The target was a putative exodeoxyribonuclease 8 PDDEXK-like domain-containing protein from Hymenobacteraceae: MFTNLTTHPQLTQAQHRALPHVSNTDLSTLKAELLGQPRRANPQAFVFGTAFHEAVLEPARYSPPPTLAPAQRRLLDTLAAAVRRHRYCRDLLYRGTPELTHTATHEATGLTVKIRPDLLLTTPRLGRRVLVDFKTTSCPDYTHFLATVEQYDYDRQAAFYADVLQAERFLIIGVQKKAPNEIWLVELSADADTMAQGRKKYQRLLRAYAQQPCSPTAALPLAA

The starting design was a 64-residue minibinder: DDDDDDYLRLYKDKNGYFYLKDSDGNIIYFSPDNIDLAVELFGEDYKEQWEDFKKGKIKSFKIK

Computed backbone of the complex, before any changes:
Amino acid sequence: MFTNLTTHPQLTQAQHRALPHVSNTDLSTLKAELLGQPRRANPQAFVFGTAFHEAVLEPARYSPPPTLAPAQRRLLDTLAAAVRRHRYCRDLLYRGTPELTHTATHEATGLTVKIRPDLLLTTPRLGRRVLVDFKTTSCPDYTHFLATVEQYDYDRQAAFYADVLQAERFLIIGVQKKAPNEIWLVELSADADTMAQGRKKYQRLLRAYAQQPCSPTAALPLAA
Amino acid sequence: DDDDDDYLRLYKDKNGYFYLKDSDGNIIYFSPDNIDLAVELFGEDYKEQWEDFKKGKIKSFKIK
């Protein structure tokens, strides 16, 4: 259960990252540490992913990053165009609000969490909340992309975001990096088995996160 | 008057995957059991067509 939901409409992505609250990315980092496989930073992948989301979600602000190689710039522009030209994606982008930061309290752990969904929209007749996340993927086909939902913890991200915002649906939209740049949608209902599995994943990691030592003196137990 | 305008049409491929095709021929695939939101967002008046489509009574229909 999440409480104290707050929307922060004016935060930039950099300001969001600077918030001292627990993100889905922090949970990925914790998972990797617990498995003994900490990941190295990849600045080019970060630059590419950030630029892709800007090109898709906020094209008026998009400026090609000067640090991307020309082939990567062309790829990024191709993928963003593939997403934006499809009528279905255009309609979502028109209806949705991009890149809003939300914070909340996870009651079971007392942790403050932060999320920044690519899109948040409300359905026109029933007023139901829907979240959308755009991914680029190296998968060769839709069947392989479907398998990544569990394998890459997209189910965790979906359940975590949907529970914070009490969203009824989470949409994962992947664009194939290799030609022909197909577009692949996975819709997850809040009550789906896949969401229940993702919920177990984030709850376990939030509990583990809350139990980490914060400093040498953080081991002082609270008797209660 | 729908024939020459921007539209979305729902299909099912041989593997059981659904896809939406727009008037320019662009395709988006989605999982076989997750169409309810697309119908809710764009084609609420088409719920009966969705049921007919699932039963195989029709082979495609316009959502939008």

The site included the target's helical stretch around R87, Y88 and D91, its strand from I183 to E187, the helical residues Y142 and L146, and a basic patch around R128 and R169. Below, residues numbered up to 64 are the binder's, and higher numbers are the target's. All structures and binding changes came from a computational model, and none was measured. Each step was made on, and compared with, the best design so far: the incumbent.

## Step 1: Positions 26, 31 and 37

The first replacements were N26->S, S31->L and L37->T. N26 had rested on R85 and H86, S31 had a backbone hydrogen bond to Y142, and L37 lay against V130, R169 and L171.

Together they were predicted to improve binding greatly, and this design became the incumbent. S26 kept only a backbone hydrogen bond to H86. L31 added packing against Y142 and L146, while T37 gained hydrogen bonds to R169 and E187. Covering a hydrophobic patch and satisfying polar neighbors could both have contributed.

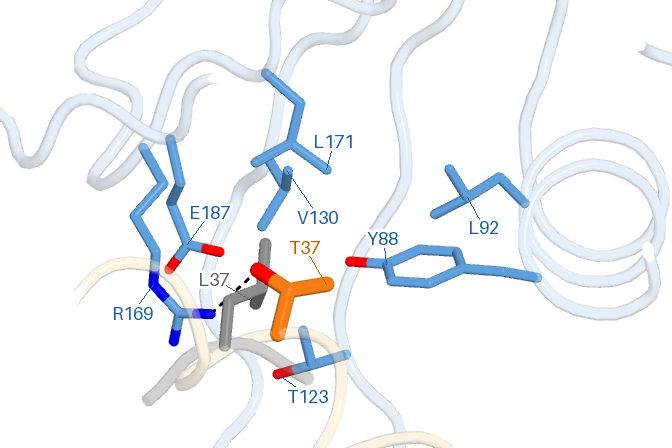
L37->T near target V130, R169, L171 and E187, with the old side chain gray, the new one orange and target residues blue. In every panel, a dashed line is a polar contact in that particular model; the discussion ignores those that don't recur across predictions.

## Step 2: Positions 29 and 40

Next came Y29->N and E40->M. Y29 touched Y142, E182 and W184, and its backbone paired with the target's strand. E40 formed salt bridges with R128 and R169.

The pair was predicted to be very harmful and was dropped. The model could not place the binder reliably, perhaps because an aromatic surface and a complementary charge vanished together.

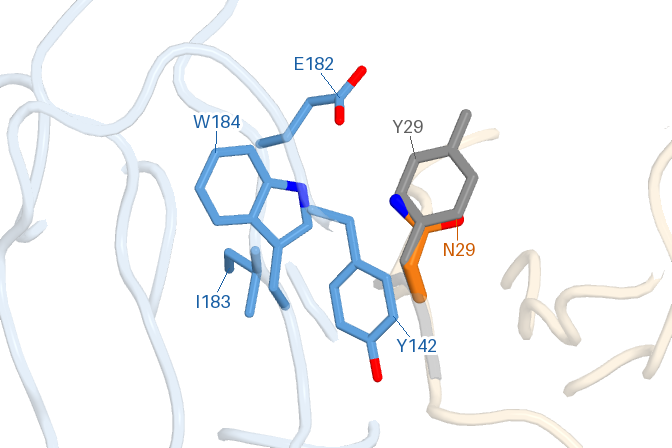
Y29->N beside target Y142, E182, I183 and W184.

## Step 3: Positions 36 and 40

D36->G removed an acid that touched R169 but sat near the like-charged E187. E40->D shortened the acid facing R128 and R169.

This combination was predicted to improve binding and became the incumbent. G36 made a backbone hydrogen bond to E187, and D40 retained the salt bridges. Relief of charge repulsion was a plausible reason, though neither replacement was tested alone.

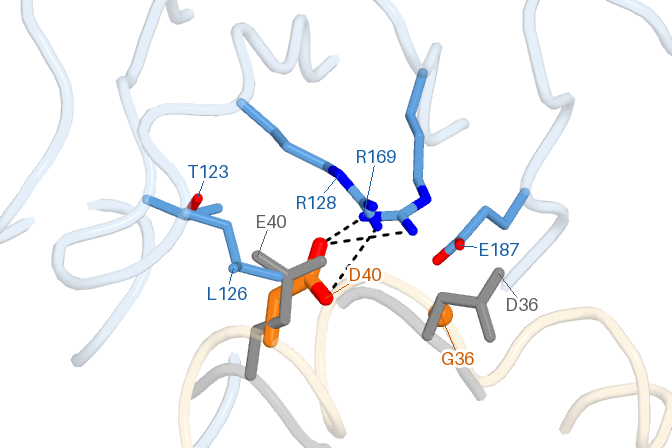
E40->D and D36->G with target T123, R128, R169 and E187.

## Step 4: Positions 28 and 37

I28->F enlarged a side chain nestled among H86, Y88, I183 and L185. T37->D put a charge on a residue that touched V130 and L171 and hydrogen-bonded to E187.

Predicted binding was badly impaired, so neither was kept. No trustworthy pose emerged. The ring may have crowded its pocket, or the acid may have repelled E187.

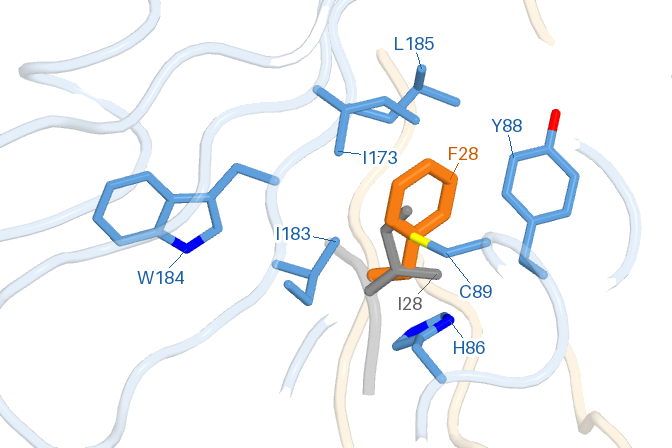
I28->F among target H86, Y88, I183 and L185.

## Step 5: Positions 31 and 35

This step paired L31->E with I35->V. L31 lay on Y142 and L146, whereas I35 only grazed E187.

The change was predicted to be strongly harmful, and the incumbent stood. E31 still reached L146 but no longer packed against Y142, and V35 remained peripheral. A carboxylate probably suited this greasy patch poorly.

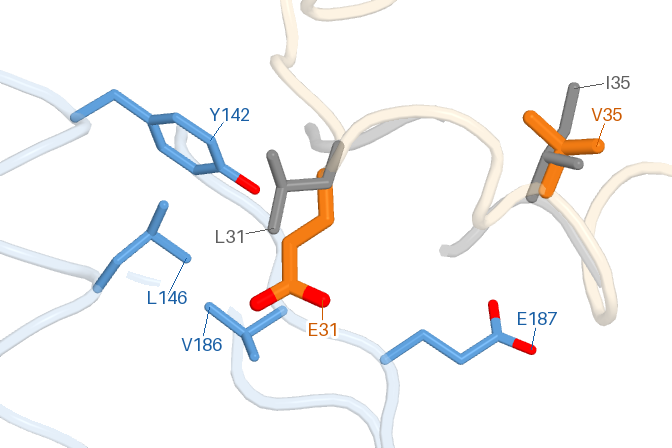
L31->E and I35->V near target Y142, L146, V186 and E187.

## Step 6: Positions 8 and 30

L8->V shortened a side chain touching R87 and Y88, and F30->Y added a hydroxyl to the ring resting on L185.

Both were discarded, as they were predicted to impair binding severely. The new residues kept the same partners, so their own contacts did not explain the result. Elsewhere, N34 lost its hold on V186 and E187.

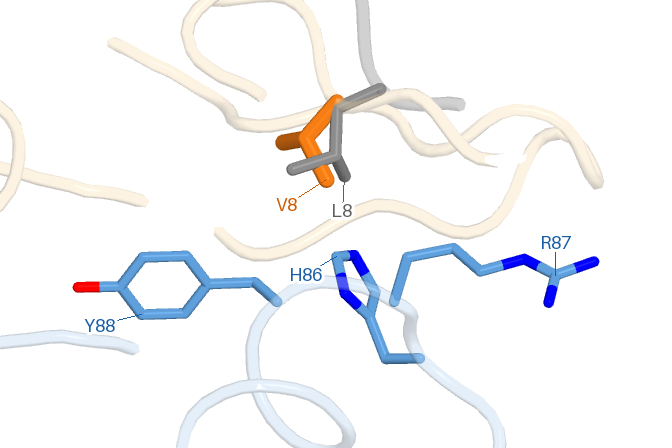
L8->V next to target H86, R87 and Y88.

## Step 7: Positions 28 and 36

I28->A trimmed the residue between H86, Y88, I183 and L185. G36->N added a side chain where the backbone bonded to E187.

A large impairment of binding was predicted, leaving the incumbent in place. A28 no longer reached Y88. N36 gained a hydrogen bond to E187, but T37 left V130 and L171, and D40 lost its salt bridge to R128. An underfilled pocket or a shifted helix may have been responsible.

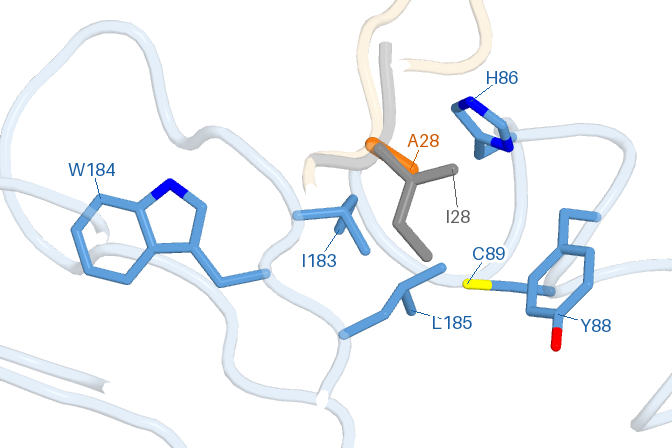
I28->A with target H86, Y88, I183 and L185.

## Step 8: Positions 17, 40 and 44

Y17->I, D40->E and E44->Y came together. Y17 skimmed Y142 and T143, D40 bridged R128 and R169, and E44 brushed R125.

The set was predicted to be very harmful and was abandoned. I17 touched Y142, while Y44 found no lasting partner. E40 kept R169 but lost R128 and approached the acidic E168, suggesting that the shorter acid fitted better.

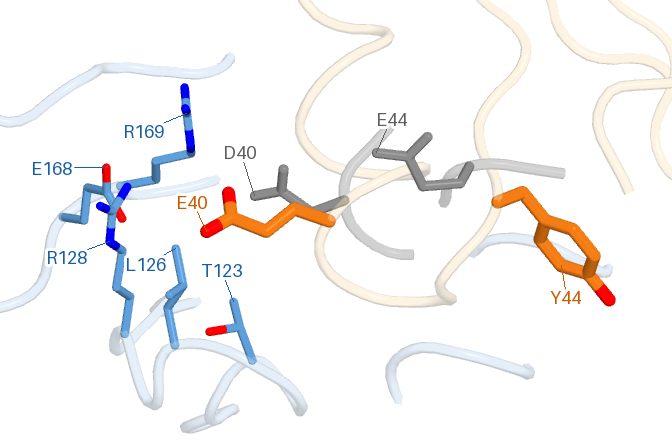
D40->E and E44->Y near target T123, R128, E168 and R169.

## Step 9: Positions 29 and 30

Y29->H and F30->K altered neighboring strand residues. Y29 lay on W184 and paired its backbone with I183 and L185, while F30 covered L185.

They were predicted to impair binding greatly and were not retained. The modelled complex had no dependable arrangement. A smaller, more polar ring and a charge beside L185 may have undermined the strand pairing.

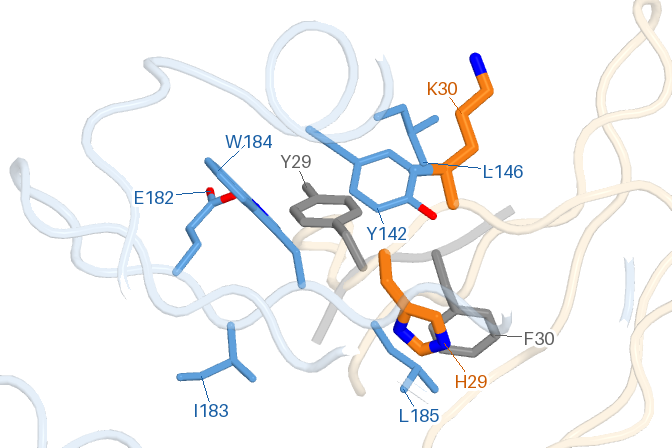
Y29->H and F30->K by target Y142, I183, W184 and L185.

## Step 10: Positions 36 and 40

G36->V put a branched side chain at the backbone contact with E187. D40->N neutralized the partner of R128 and R169.

The prediction was again strongly harmful, and the incumbent stayed. With no convincing pose to inspect, crowding at 36 and lost salt bridges at 40 were only candidate explanations.

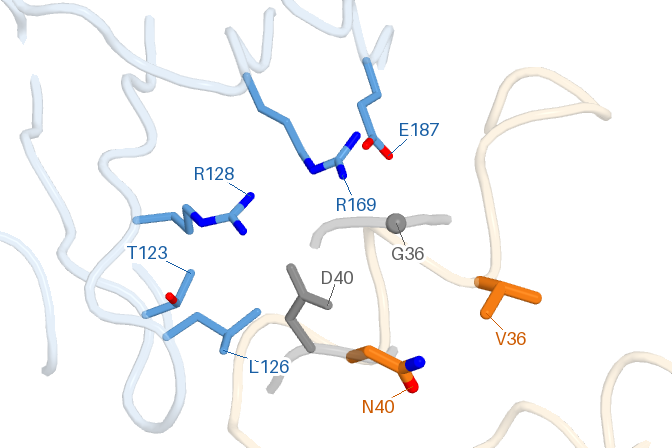
D40->N and G36->V with target R128, R169 and E187.

## Step 11: Positions 34 and 42

The replacements were N34->S and F42->Y. N34 touched V186 and E187 and hydrogen-bonded to the E187 backbone. F42 made only glancing contact with R125.

These were predicted to be helpful and were carried forward in a new incumbent. S34 kept the hydrogen bond and touched L185 instead of V186. Y42 settled against Y88 and D91 and hydrogen-bonded to D91. Its hydroxyl may have anchored the ring, although serine could share the credit.

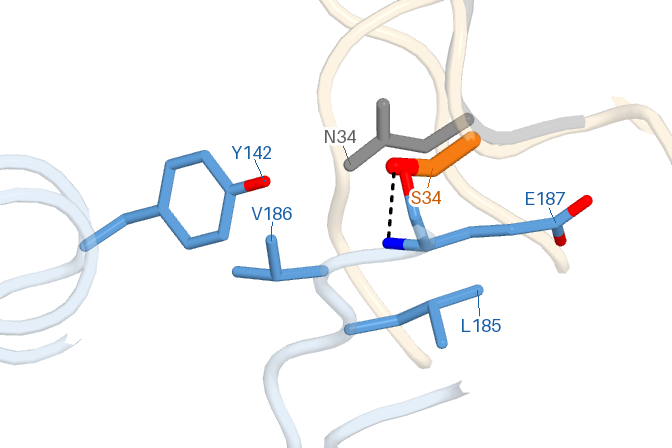
N34->S beside target L185, V186 and E187.

## Step 12: Positions 6, 22 and 29

This step combined D6->A, D22->M and Y29->F. D6 formed salt bridges with R87 and R90, D22 hydrogen-bonded to the R87 backbone, and Y29 lay against Y142 and W184.

The trio was predicted to impair binding heavily and was set aside. A6 merely touched R87, M22 rested on H86, and F29 lost W184 and the backbone pairing with I183. Losing polar anchors and loosening the strand could each have mattered.

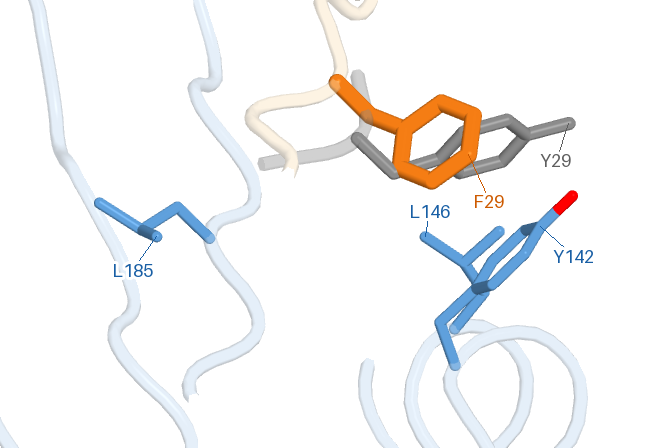
Y29->F near target Y142, L146 and L185, with the old binder superimposed on the new pose.

## Step 13: Positions 37 and 40

T37->E and D40->G moved an acid along the helix. T37 touched V130, L171 and E187, and D40 paired with R128 and R169.

The move was predicted to be highly harmful and was not adopted. E37 formed a salt bridge with R169 but gave up L171 and the side-chain hydrogen bond to E187. G40 had no stable contact. The relocated charge apparently could not make up for these losses.

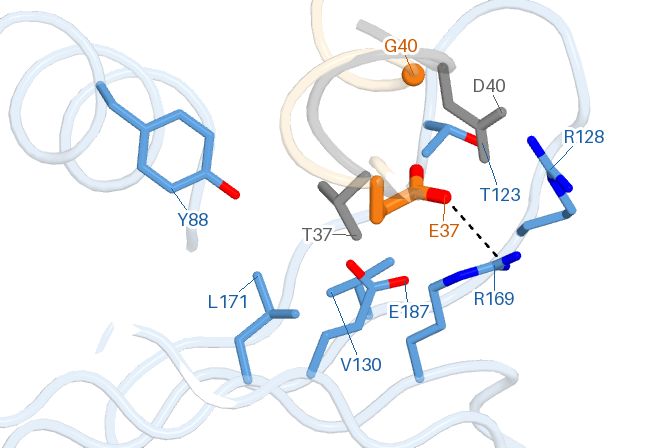
T37->E and D40->G among target R128, V130, R169, L171 and E187.

## Step 14: Positions 8 and 42

L8->I reshaped the residue against R87 and Y88. Y42->R replaced the ring that lay on Y88 and hydrogen-bonded to D91.

Binding was predicted to be much impaired, so the incumbent remained. I8 kept its partners. R42 gained a salt bridge to D91 but left Y88 and sat near R87, where repulsion may have offset the attraction.

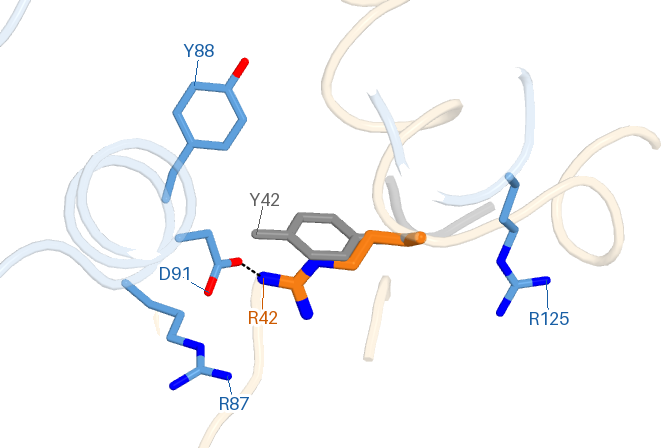
Y42->R with target R87, Y88 and D91.

## Step 15: Positions 31 and 38

Next were L31->I and A38->D. L31 covered Y142 and L146, and A38 sat against Y88 with a backbone hydrogen bond to it.

This pair was predicted to be very harmful and was dropped. I31 kept its partners and added V186. D38 hydrogen-bonded to Y88, while D6 lost its salt bridge to R87. Partly burying a charge against Y88 was one possible cost.

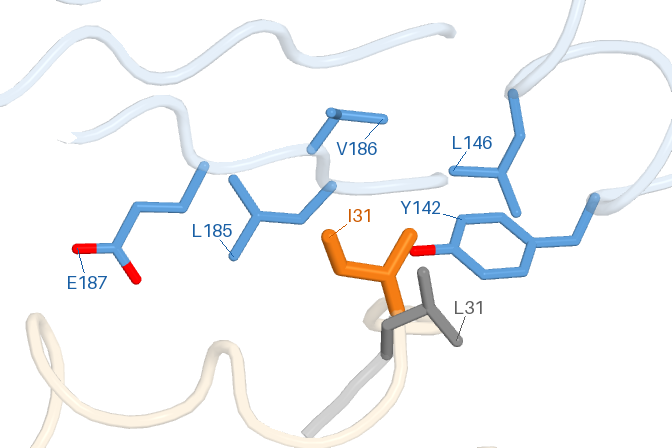
L31->I near target Y142, L146 and V186.

## Step 16: Positions 27, 34 and 35

I27->L, S34->D and I35->L were made together. I27 grazed H86 and I183, S34 touched L185 and bonded to the E187 backbone, and I35 brushed E187.

None was kept, since the set was predicted to impair binding sharply. The leucines stayed marginal. D34 retained the hydrogen bond but lost L185, and its charge was probably unwelcome beside E187.

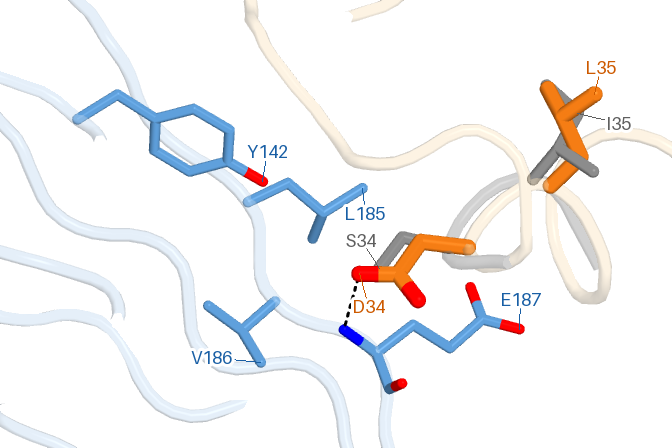
S34->D and I35->L by target L185, V186 and E187.

## Step 17: Positions 29 and 38

Y29->W enlarged the ring on Y142 and W184, and A38->I enlarged the residue against Y88.

The pair was predicted to be harmless, but with no clear gain the incumbent was retained. W29 preserved the strand pairing and W184 contact, though it lost Y142. I38 still touched Y88, without the backbone hydrogen bond. Both positions seemed to tolerate extra hydrophobic bulk, at least in combination.

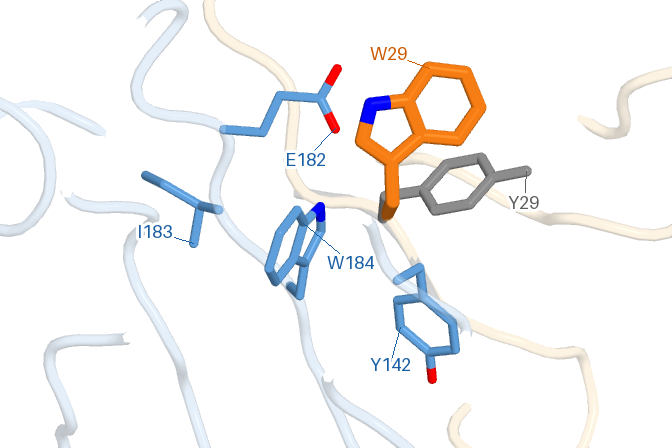
Y29->W beside target Y142, I183 and W184.

## Step 18: Positions 20, 35 and 39

This step made L20->V, I35->A and V39->T. L20 touched Y88 and had a backbone hydrogen bond to H86. I35 and V39 only skirted E187 and R125, respectively.

The replacements were predicted to be strongly harmful and were discarded. V20 and T39 had no persistent contacts, A35 remained peripheral, and L8 and I28 also lost Y88. Shortening L20 may have loosened the hydrophobic cluster around that ring.

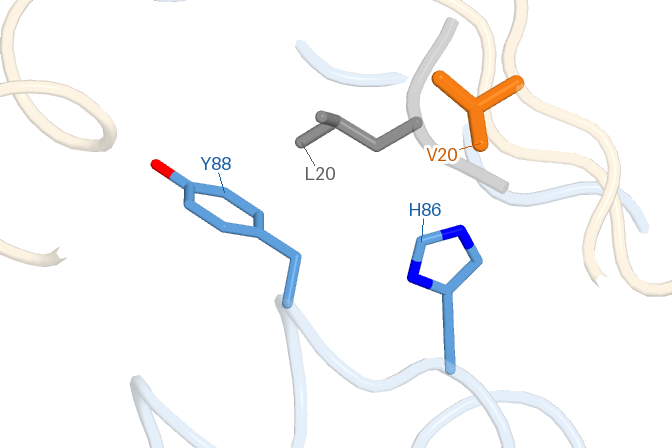
L20->V next to target H86 and Y88.

## What the target wants

The best design came from step 11 and carried N26->S, S31->L, N34->S, D36->G, L37->T, E40->D and F42->Y. It had a confidently modelled interface and was predicted to bind far better than the start.

Its sequence was: DDDDDDYLRLYKDKNGYFYLKDSDGSIIYFLPDSIGTAVDLYGEDYKEQWEDFKKGKIKSFKIK

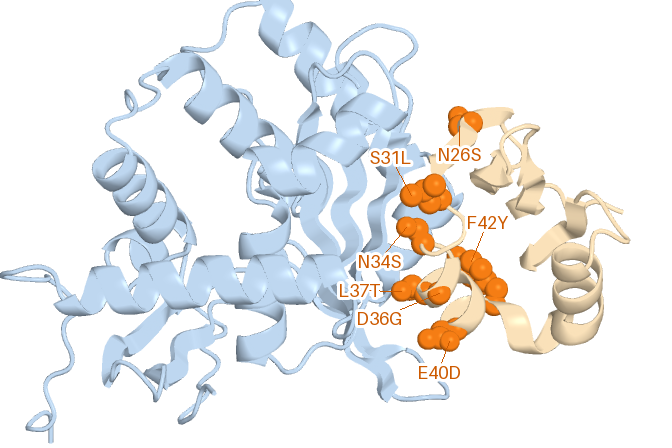
The final complex, with the target pale blue, the binder pale orange and side chains that differ from the start as orange spheres.

Because replacements came in groups, preferences at single positions remain inferences. The predictions favored a binder strand paired with target I183 and L185, carrying isoleucine at 28, a large aromatic (tyrosine or tryptophan) at 29 and phenylalanine at 30. They also favored leucine at 31 over Y142 and L146, and hydrophobic cover for Y88 from L8, L20, A38 and Y42, whose hydroxyl reached D91.

Near E187, the predictions favored small, neutral residues: S34, G36 and T37. Acids fitted where they faced arginines, with D40 at R128 and R169, and D6 at R87 and R90. The predictions argued against acids beside E187 or on the hydrophobic patches, positive charge at 30 or 42, resizing I28, shortening L20 and removing the charge at 40.